# Minibinder variants against Host factor-I protein

The target was Host factor-I protein from an unclassified Paraburkholderia.

Target sequence: MTTRPDVQDDFLHMLIKNKAAVNVFLVNGIRLSGQLAAFDRFSILLVSGSGSQLVFKHAISTVLPVNGMGQVREPTEVPVTGETTDQLRRRVR

Starting binder sequence: MIPLKTIRVRVRFHRVDSGEVVDFFPVRVIVLAGTPPEEMVRHARAMVRRIAREYGLAAEVEPLPPQ

Backbone model:
């Protein structure tokens, strides 16, 4: 137990601390939205108005804040998805 | 395309000190296809119980019937 497993956990802790709404993109291209309520080494728990979803990390491609403001400005992905006035513009990949 | 599998479990929270039920709700568990269903439930239980412990709650998790 020498050190923190990876930087991903620090990012998740920040999202929980801020009660931030997030988008979770699954490896099959599906996007989930919700508030990140908790996580552990294997999975994350999203809470939304439609219910709670426990998503195993092996099924997750990316977790981004809904605003994309906390650490966005990463030009590598497509942060422009859904940034317009029309939320239907976001695509499930 | 990587196939995913979803099962539903019911989570019941209750206070550790009194046993009073605080809340219960269904949770969808999303994993890669090929994950054994009993492993999905065990992992869900472990995670939910760990979270509940941070809030002074205990959690029971049981699988819901398939749709």
């Amino acid at each position: 137990m020498t050190t923190r497993p990876d930087v991903q956990d620090d990012f998740l802790h920040m999202l929980i601390k801020n009660k931030a709404a997030v988008n979770v993109f699954l490896v099959n291209g599906i996007r989930l939205s919700g508030q990140l309520a908790a996580f552990d080494r294997f999975s994350i728990l999203l809470v939304s108005g439609s219910g709670s979803q426990l998503v195993f990390k092996h099924a997750i491609s990316t977790v981004l804040p809904v605003n994309g403001m906390g650490q966005v400005r990463e030009p590598t992905e497509v942060p422009v998805t859904g940034e317009t006035t029309d939320q239907l513009r976001r695509r499930v990949r | 395309m990587i196939p995913l599998k979803t099962i539903r479990v019911r989570v019941r929270f209750h206070r550790v000190d009194s046993g009073e039920v605080v809340d219960f709700f269904p949770v969808r568990v999303i994993v890669l296809a090929g994950t054994p269903p009993e492993e999905m439930v065990r992992h869900a239980r472990a995670m939910v119980r760990r979270i509940a412990r941070e809030y002074g709650l205990a959690a029971e998790v049981e699988p819901l019937p398939p749709q």

All structures and binding effects described here were computed, and none was measured.

## The binder helix and the target surface around Asp40

The first variant put leucine in place of Ile2 and arginine in place of Met47. Ile2 had touched target Val27, while Met47, on the binder's helix, had lain against target Ala38, Phe39, Asp40, Ser43, Ile44, Leu45 and Leu54. The complex was predicted to be looser than with the starting design, which remained the parent sequence. The variant could not be placed reliably on the target. A charge may suit that largely nonpolar patch poorly, though neither mutation was tested alone.

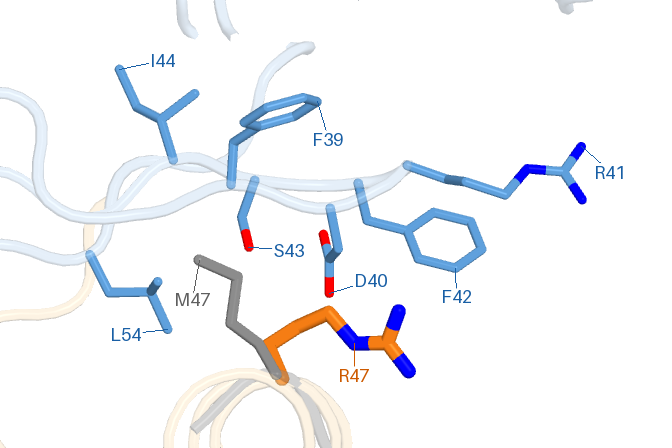
Arginine in place of Met47, overlaid on the earlier pose near target Phe39, Asp40, Ser43 and Leu54, with the old side chain gray, the new one orange and target residues blue. In every panel, a dashed line is a polar contact in that particular model; the discussion ignores those that don't recur across predictions.

Next came arginine in place of His43 and glycine in place of Ala44. His43 had rested on target Phe42 and Phe56, and Ala44 had grazed target Leu54 and Phe56. With both in place, predicted engagement of the target was worse than with the parent sequence. No dependable pose emerged. Glycine tends to destabilize helices, which may have contributed.

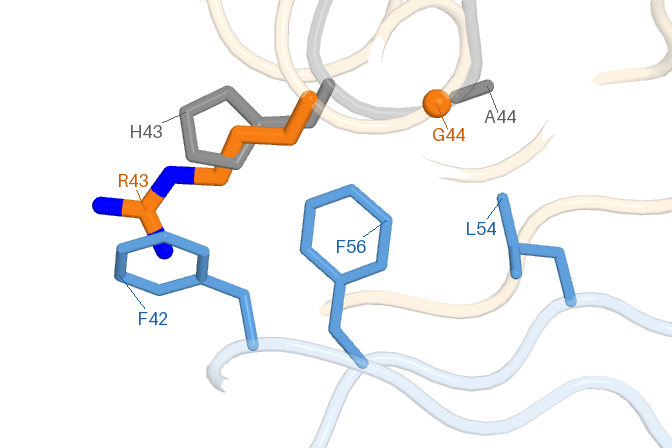
Arginine in place of His43 and glycine in place of Ala44, beside target Phe42, Leu54 and Phe56.

Tyrosine in place of Met47 changed only the residue covering the patch between target Ala38 and Leu54. The mutation was predicted to disfavor complex formation. Its contacts were uncertain, but a rigid ring probably fitted this site less easily than flexible methionine.

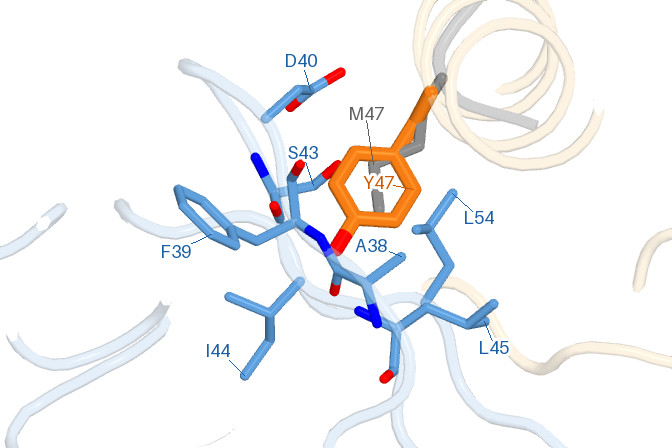
Tyrosine in place of Met47, overlaid on the earlier pose near target Ala38, Asp40, Leu45 and Leu54.

## The paired strands and target His58

One variant carried tryptophan in place of binder Ile30 and valine in place of binder Leu32. The isoleucine had touched target Val55 and formed backbone hydrogen bonds with target Leu54 and Phe56, while the leucine had contacted target His58 and bonded to it through the backbone. Introducing the pair gave no real shift in predicted binding, and it was not kept. The backbone bonds survived, and the tryptophan also reached target Leu26, Ile30 and Leu32 and hydrogen-bonded to target Gln53. Strand pairing apparently mattered more than the added contacts.

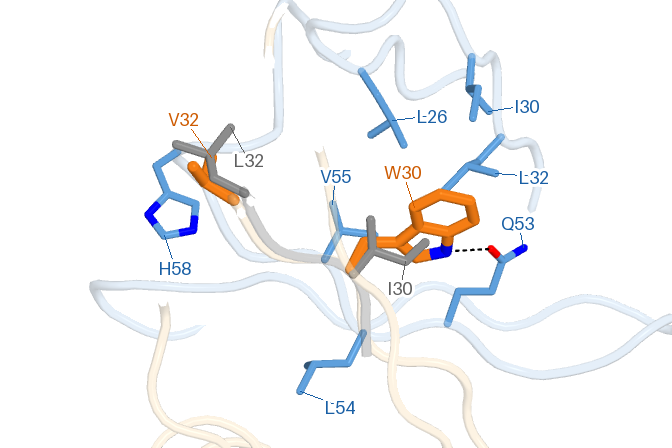
Tryptophan in place of binder Ile30 and valine in place of binder Leu32, with target Leu26, Gln53, Val55 and His58.

Histidine in place of binder Val27 altered a strand residue that had sat against target Ser52, Gln53 and Leu54. Modelling suggested poorer binding to the target and yielded no trustworthy pose. The polar ring may have been a poor substitute for a nonpolar, beta-branched side chain, the kind that favors strands.

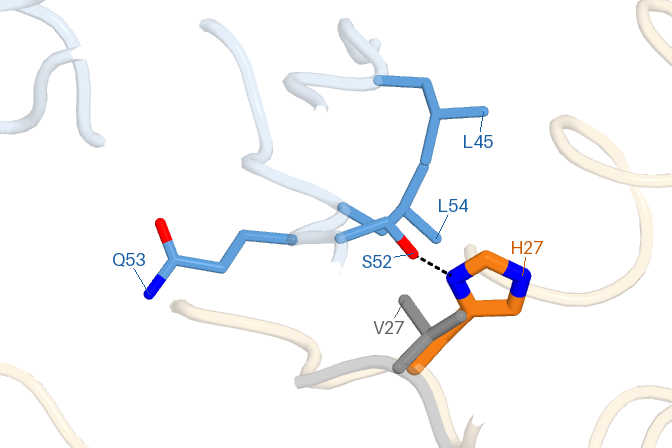
Histidine in place of binder Val27, near target Leu45, Ser52, Gln53 and Leu54.

Lysine in place of Leu4 was combined with phenylalanine in place of binder Leu32. The first leucine had touched target Leu26, Asn28 and Ala59, and the second target His58. The computed complex was looser than with the parent sequence, and its geometry was unresolved. Either lost nonpolar packing at position 4 or crowding at position 32 could have been responsible.

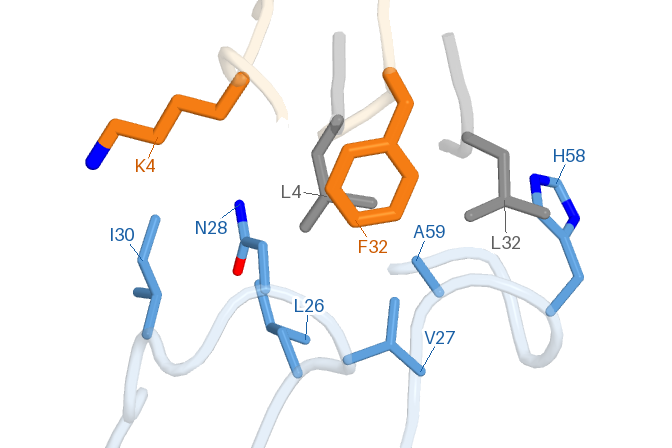
Lysine in place of Leu4 and phenylalanine in place of binder Leu32, near target Leu26, Asn28, His58 and Ala59.

Alanine in place of Val31 shortened a strand side chain that had leaned on target Phe56. With it in place, predicted engagement was far better, and this variant became the parent sequence. Ala31 touched both Phe56 and His58 of the target, while binder Thr35 gained contact with target His58 and binder Met40 with target Phe56. The smaller side chain probably let the binder settle closer here, outweighing contacts lost elsewhere with target Leu54 and Ala38.

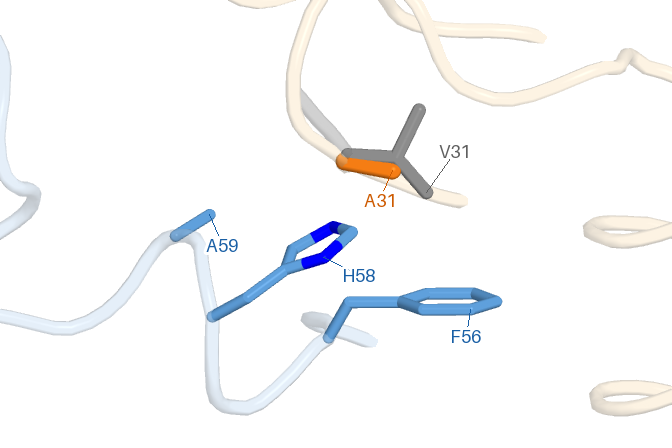
Alanine in place of Val31, with target Phe56, His58 and Ala59.

The following variant had isoleucine in place of Ala31 and leucine in place of Glu39. Ala31 had nestled against target Phe56 and His58, whereas Glu39 had only brushed that phenylalanine. The pair was predicted to disfavor complex formation strongly, and no reliable pose was found. Renewed bulk at position 31 was the likelier cause, given alanine's advantage over valine, although Leu39 may have shared in the loss.

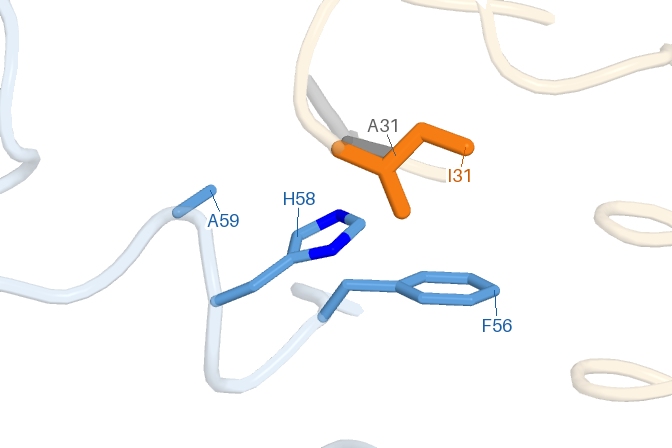
Isoleucine in place of Ala31, overlaid on the earlier pose beside target Phe56, His58 and Ala59.

## The periphery of the interface

Arginine in place of Tyr55 changed a binder helix position with no lasting target contact. Introducing it produced essentially no shift in predicted binding, so the parent sequence stayed. The arginine likewise found no steady partner, which probably explained the result.

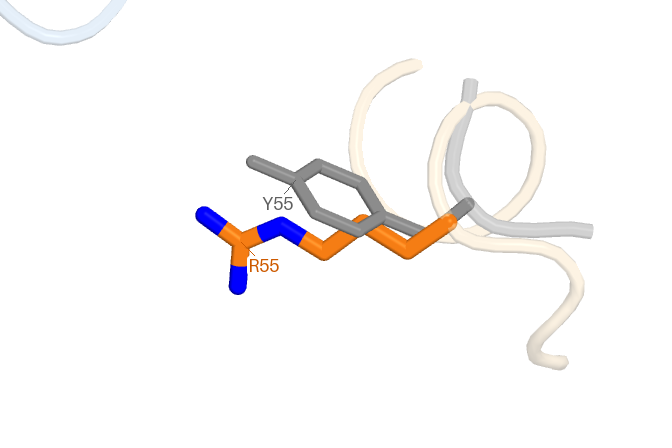
Arginine in place of Tyr55, with no target residue near enough to draw.

Leucine in place of Tyr55 put an aliphatic side chain at the same noncontacting position. The calculation suggested unchanged binding, and the mutation was dropped. Leucine only skimmed target Arg89, apparently too lightly to matter.

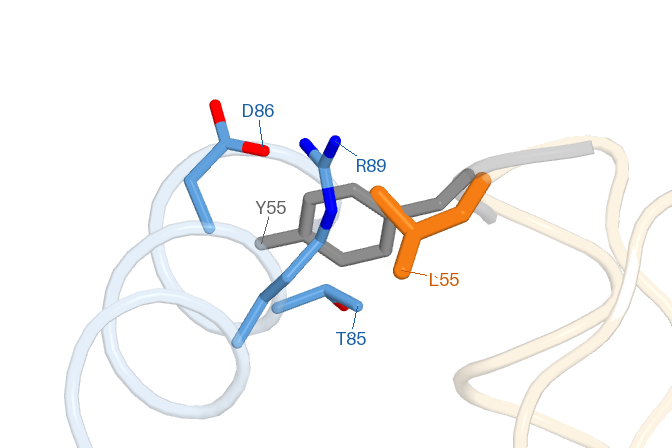
Leucine in place of Tyr55, with the old binder overlaid on the new pose near target Thr85, Asp86 and Arg89.

Serine in place of Glu60 removed a charge from the binder's third strand, where the glutamate had made no stable target contact. The modelled complex was about as tight as with the parent sequence, which was retained. Serine also stayed clear of the target, and a restored contact between binder Val27 and target Leu54 brought no evident benefit.

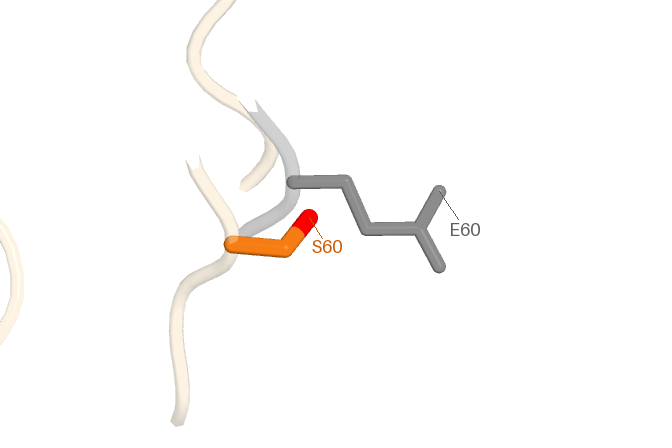
Serine in place of Glu60, with no target residue in drawing range.

Leucine in place of His14, on the binder's first strand, came together with arginine in place of Tyr55. Neither original residue had touched the target consistently. With both in place, the target was predicted to be engaged better, and the pair entered the parent sequence. Neither new residue held a target contact, and although binder Val27 again met target Leu54, the contacts did not explain the gain. Since Arg55 alone had been neutral, Leu14 probably mattered, perhaps through the binder's own fold.

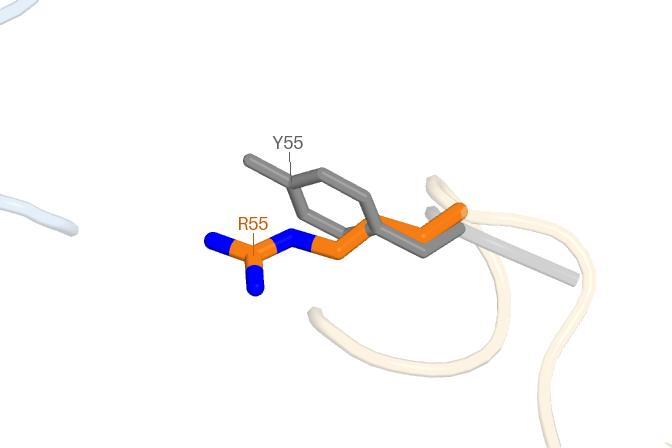
Arginine in place of Tyr55, without any target residue close enough to show.

Another variant had serine in place of Phe24, on the pairing strand, and phenylalanine in place of Val48, on the helix. Both old residues had lacked steady target contacts. The mutations were predicted to favor complex formation, and both were carried forward. Phe48 reached target Leu45 and Ser24 stayed out of contact, while binder Met47 lost target Ser43 and Ile44 and binder Val27 lost target Leu54. The new nonpolar contact was a plausible source of the gain, but the two mutations were not separated.

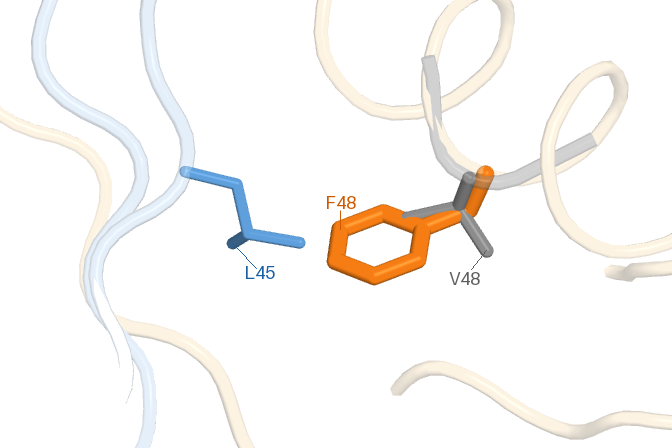
Phenylalanine in place of Val48, with target Leu45.

## The helix face and the adjoining strand

Valine in place of Ile51 trimmed a helix residue that had rested on target Ala38. Introducing it brought no appreciable shift in expected binding, and isoleucine was kept. Valine made only glancing contact with target Ala38, Leu45, Leu88 and Val92, suggesting that firm packing here was dispensable.

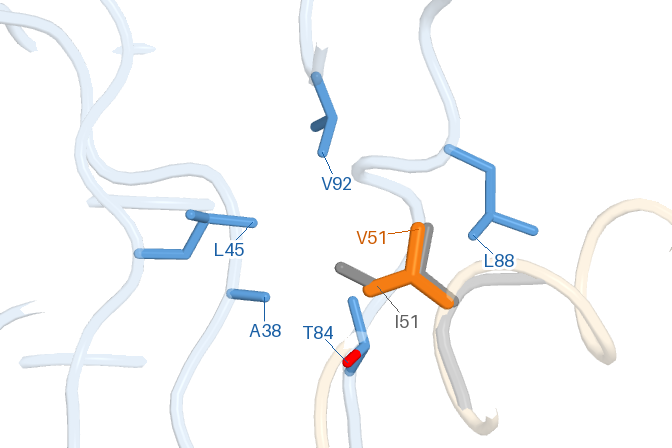
Valine in place of Ile51, with the old binder overlaid on the new pose near target Ala38, Leu45, Leu88 and Val92.

Tyrosine in place of Met47 was then paired with phenylalanine in place of Arg50. Met47 had covered target Ala38, Phe39, Asp40 and Leu54, and Arg50 had hydrogen-bonded to the backbone of target Phe39. Modelling suggested much poorer binding. Tyrosine bonded to the backbone of target Ala38 and touched target Asp40, Leu45 and Leu54, but Phe50 held no contact. Binder Thr35 and Ile51 also lost their packing. The bulky tyrosine may have shifted the helix, with the missing arginine bond adding to the cost.

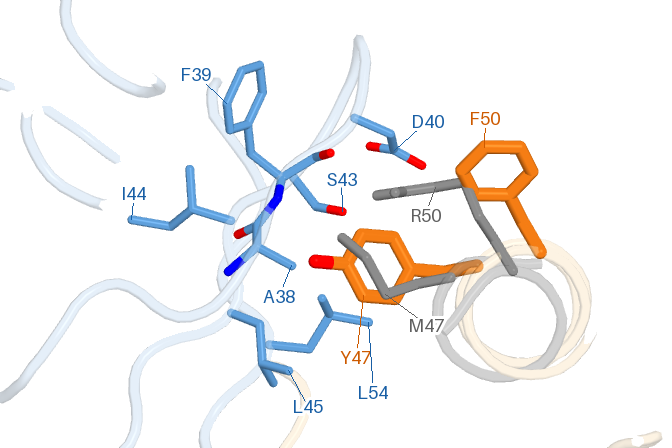
Tyrosine in place of Met47 and phenylalanine in place of Arg50, near target Ala38, Phe39, Asp40, Leu45 and Leu54.

Isoleucine in place of binder Leu32 and aspartate in place of Glu39 changed residues that had, respectively, bonded to target His58 and grazed target Phe56. The predicted complex was about as tight as with the parent sequence, and neither mutation was adopted. Both contacts persisted, probably because the chemistry was similar and the hydrogen bond used the binder's backbone.

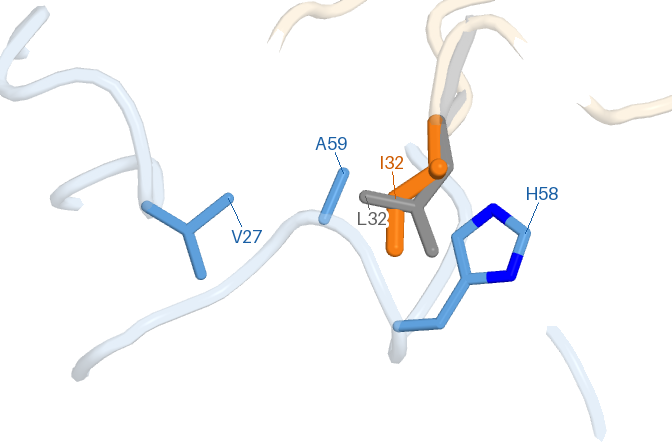
Isoleucine in place of binder Leu32, with target Val27, His58 and Ala59.

Isoleucine in place of binder Val27 accompanied arginine in place of His43. The valine had touched target Ser52 and Gln53, and the histidine target Phe42 and Phe56. With these in place, predicted engagement roughly matched that of the parent sequence, which stayed. Ile27 kept only target Ser52, and Arg43 lay on both phenylalanines. Binder Thr35 gained a hydrogen bond to target His58, while Ile51 left target Ala38. This tolerance of arginine hinted that Gly44 had caused the earlier decline, though the parent sequence had since changed.

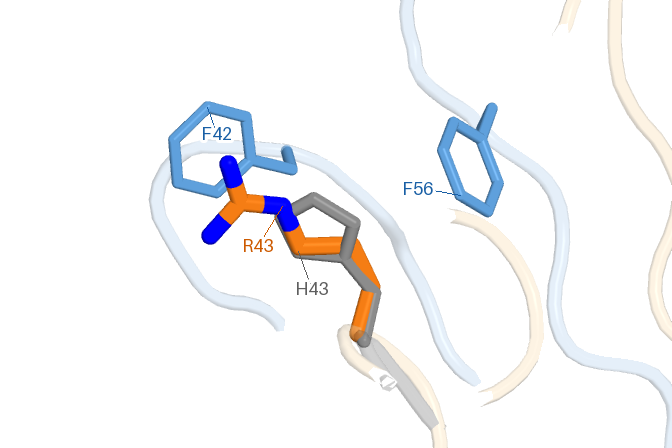
Arginine in place of His43, beside target Phe42 and Phe56.

Glutamine in place of binder Leu32 was tested with valine in place of Met47. The leucine had contacted target His58, and the methionine target Ala38, Phe39, Asp40 and Leu54. The calculation suggested about the same binding, and the pair was not kept. Gln32 bonded to the backbone of target His58, while Val47 touched only target Leu54. New hydrogen bonds from binder Thr35 to target His58 and from binder His43 to target Asp40 may have offset packing lost here and at binder Ala31, Thr35 and Ile51.

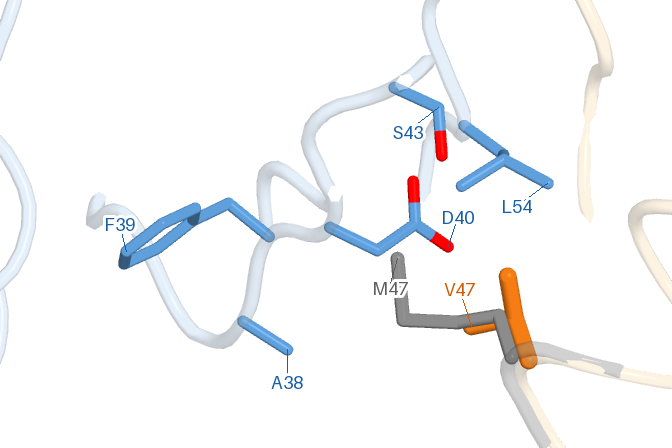
Valine in place of Met47, near target Ala38, Phe39, Asp40, Ser43 and Leu54.

## The whole interface

The best design overall carried Leu14, Ser24, Ala31, Phe48 and Arg55, and was predicted to bind far better than the start, with a confidently modelled interface.

Final binder sequence: MIPLKTIRVRVRFLRVDSGEVVDSFPVRVIALAGTPPEEMVRHARAMFRRIARERGLAAEVEPLPPQ

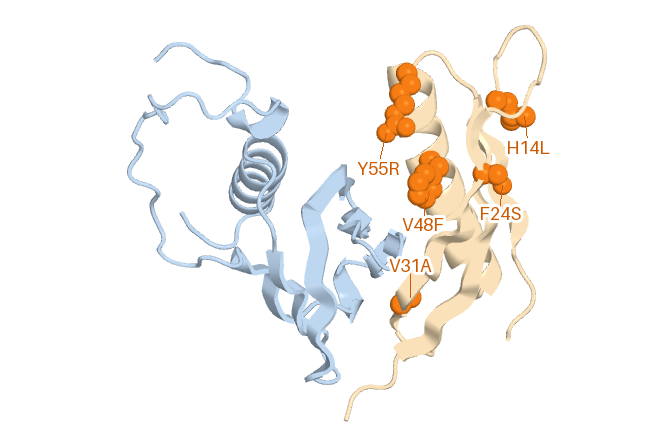
The final complex, with the target pale blue, the binder pale orange and side chains that differ from the start as orange spheres.

The predictions favored a binder strand whose backbone, at Arg28 and Ile30, paired with target Ser52, Leu54 and Phe56. The clearest side-chain preference was for small alanine at binder position 31, against target Phe56 and His58, with binder Met40 and Thr35 packing alongside. Binder position 27 suited valine or isoleucine, position 30 accepted isoleucine or tryptophan, and position 32 took leucine, valine, isoleucine or glutamine.

On the helix, the predictions favored histidine or arginine at position 43 over target Phe42 and Phe56, and a nonaromatic, nonpolar residue at 47 against target Leu54. The best design also had phenylalanine at 48 on target Leu45 and arginine at 50 bonded to target Phe39.

The predictions argued against bulk at binder position 31, tyrosine at 47 and histidine at 27. Lys4, Phe32, Gly44, Arg47 and Phe50 were also suspect in the binder, though each was seen only alongside another mutation.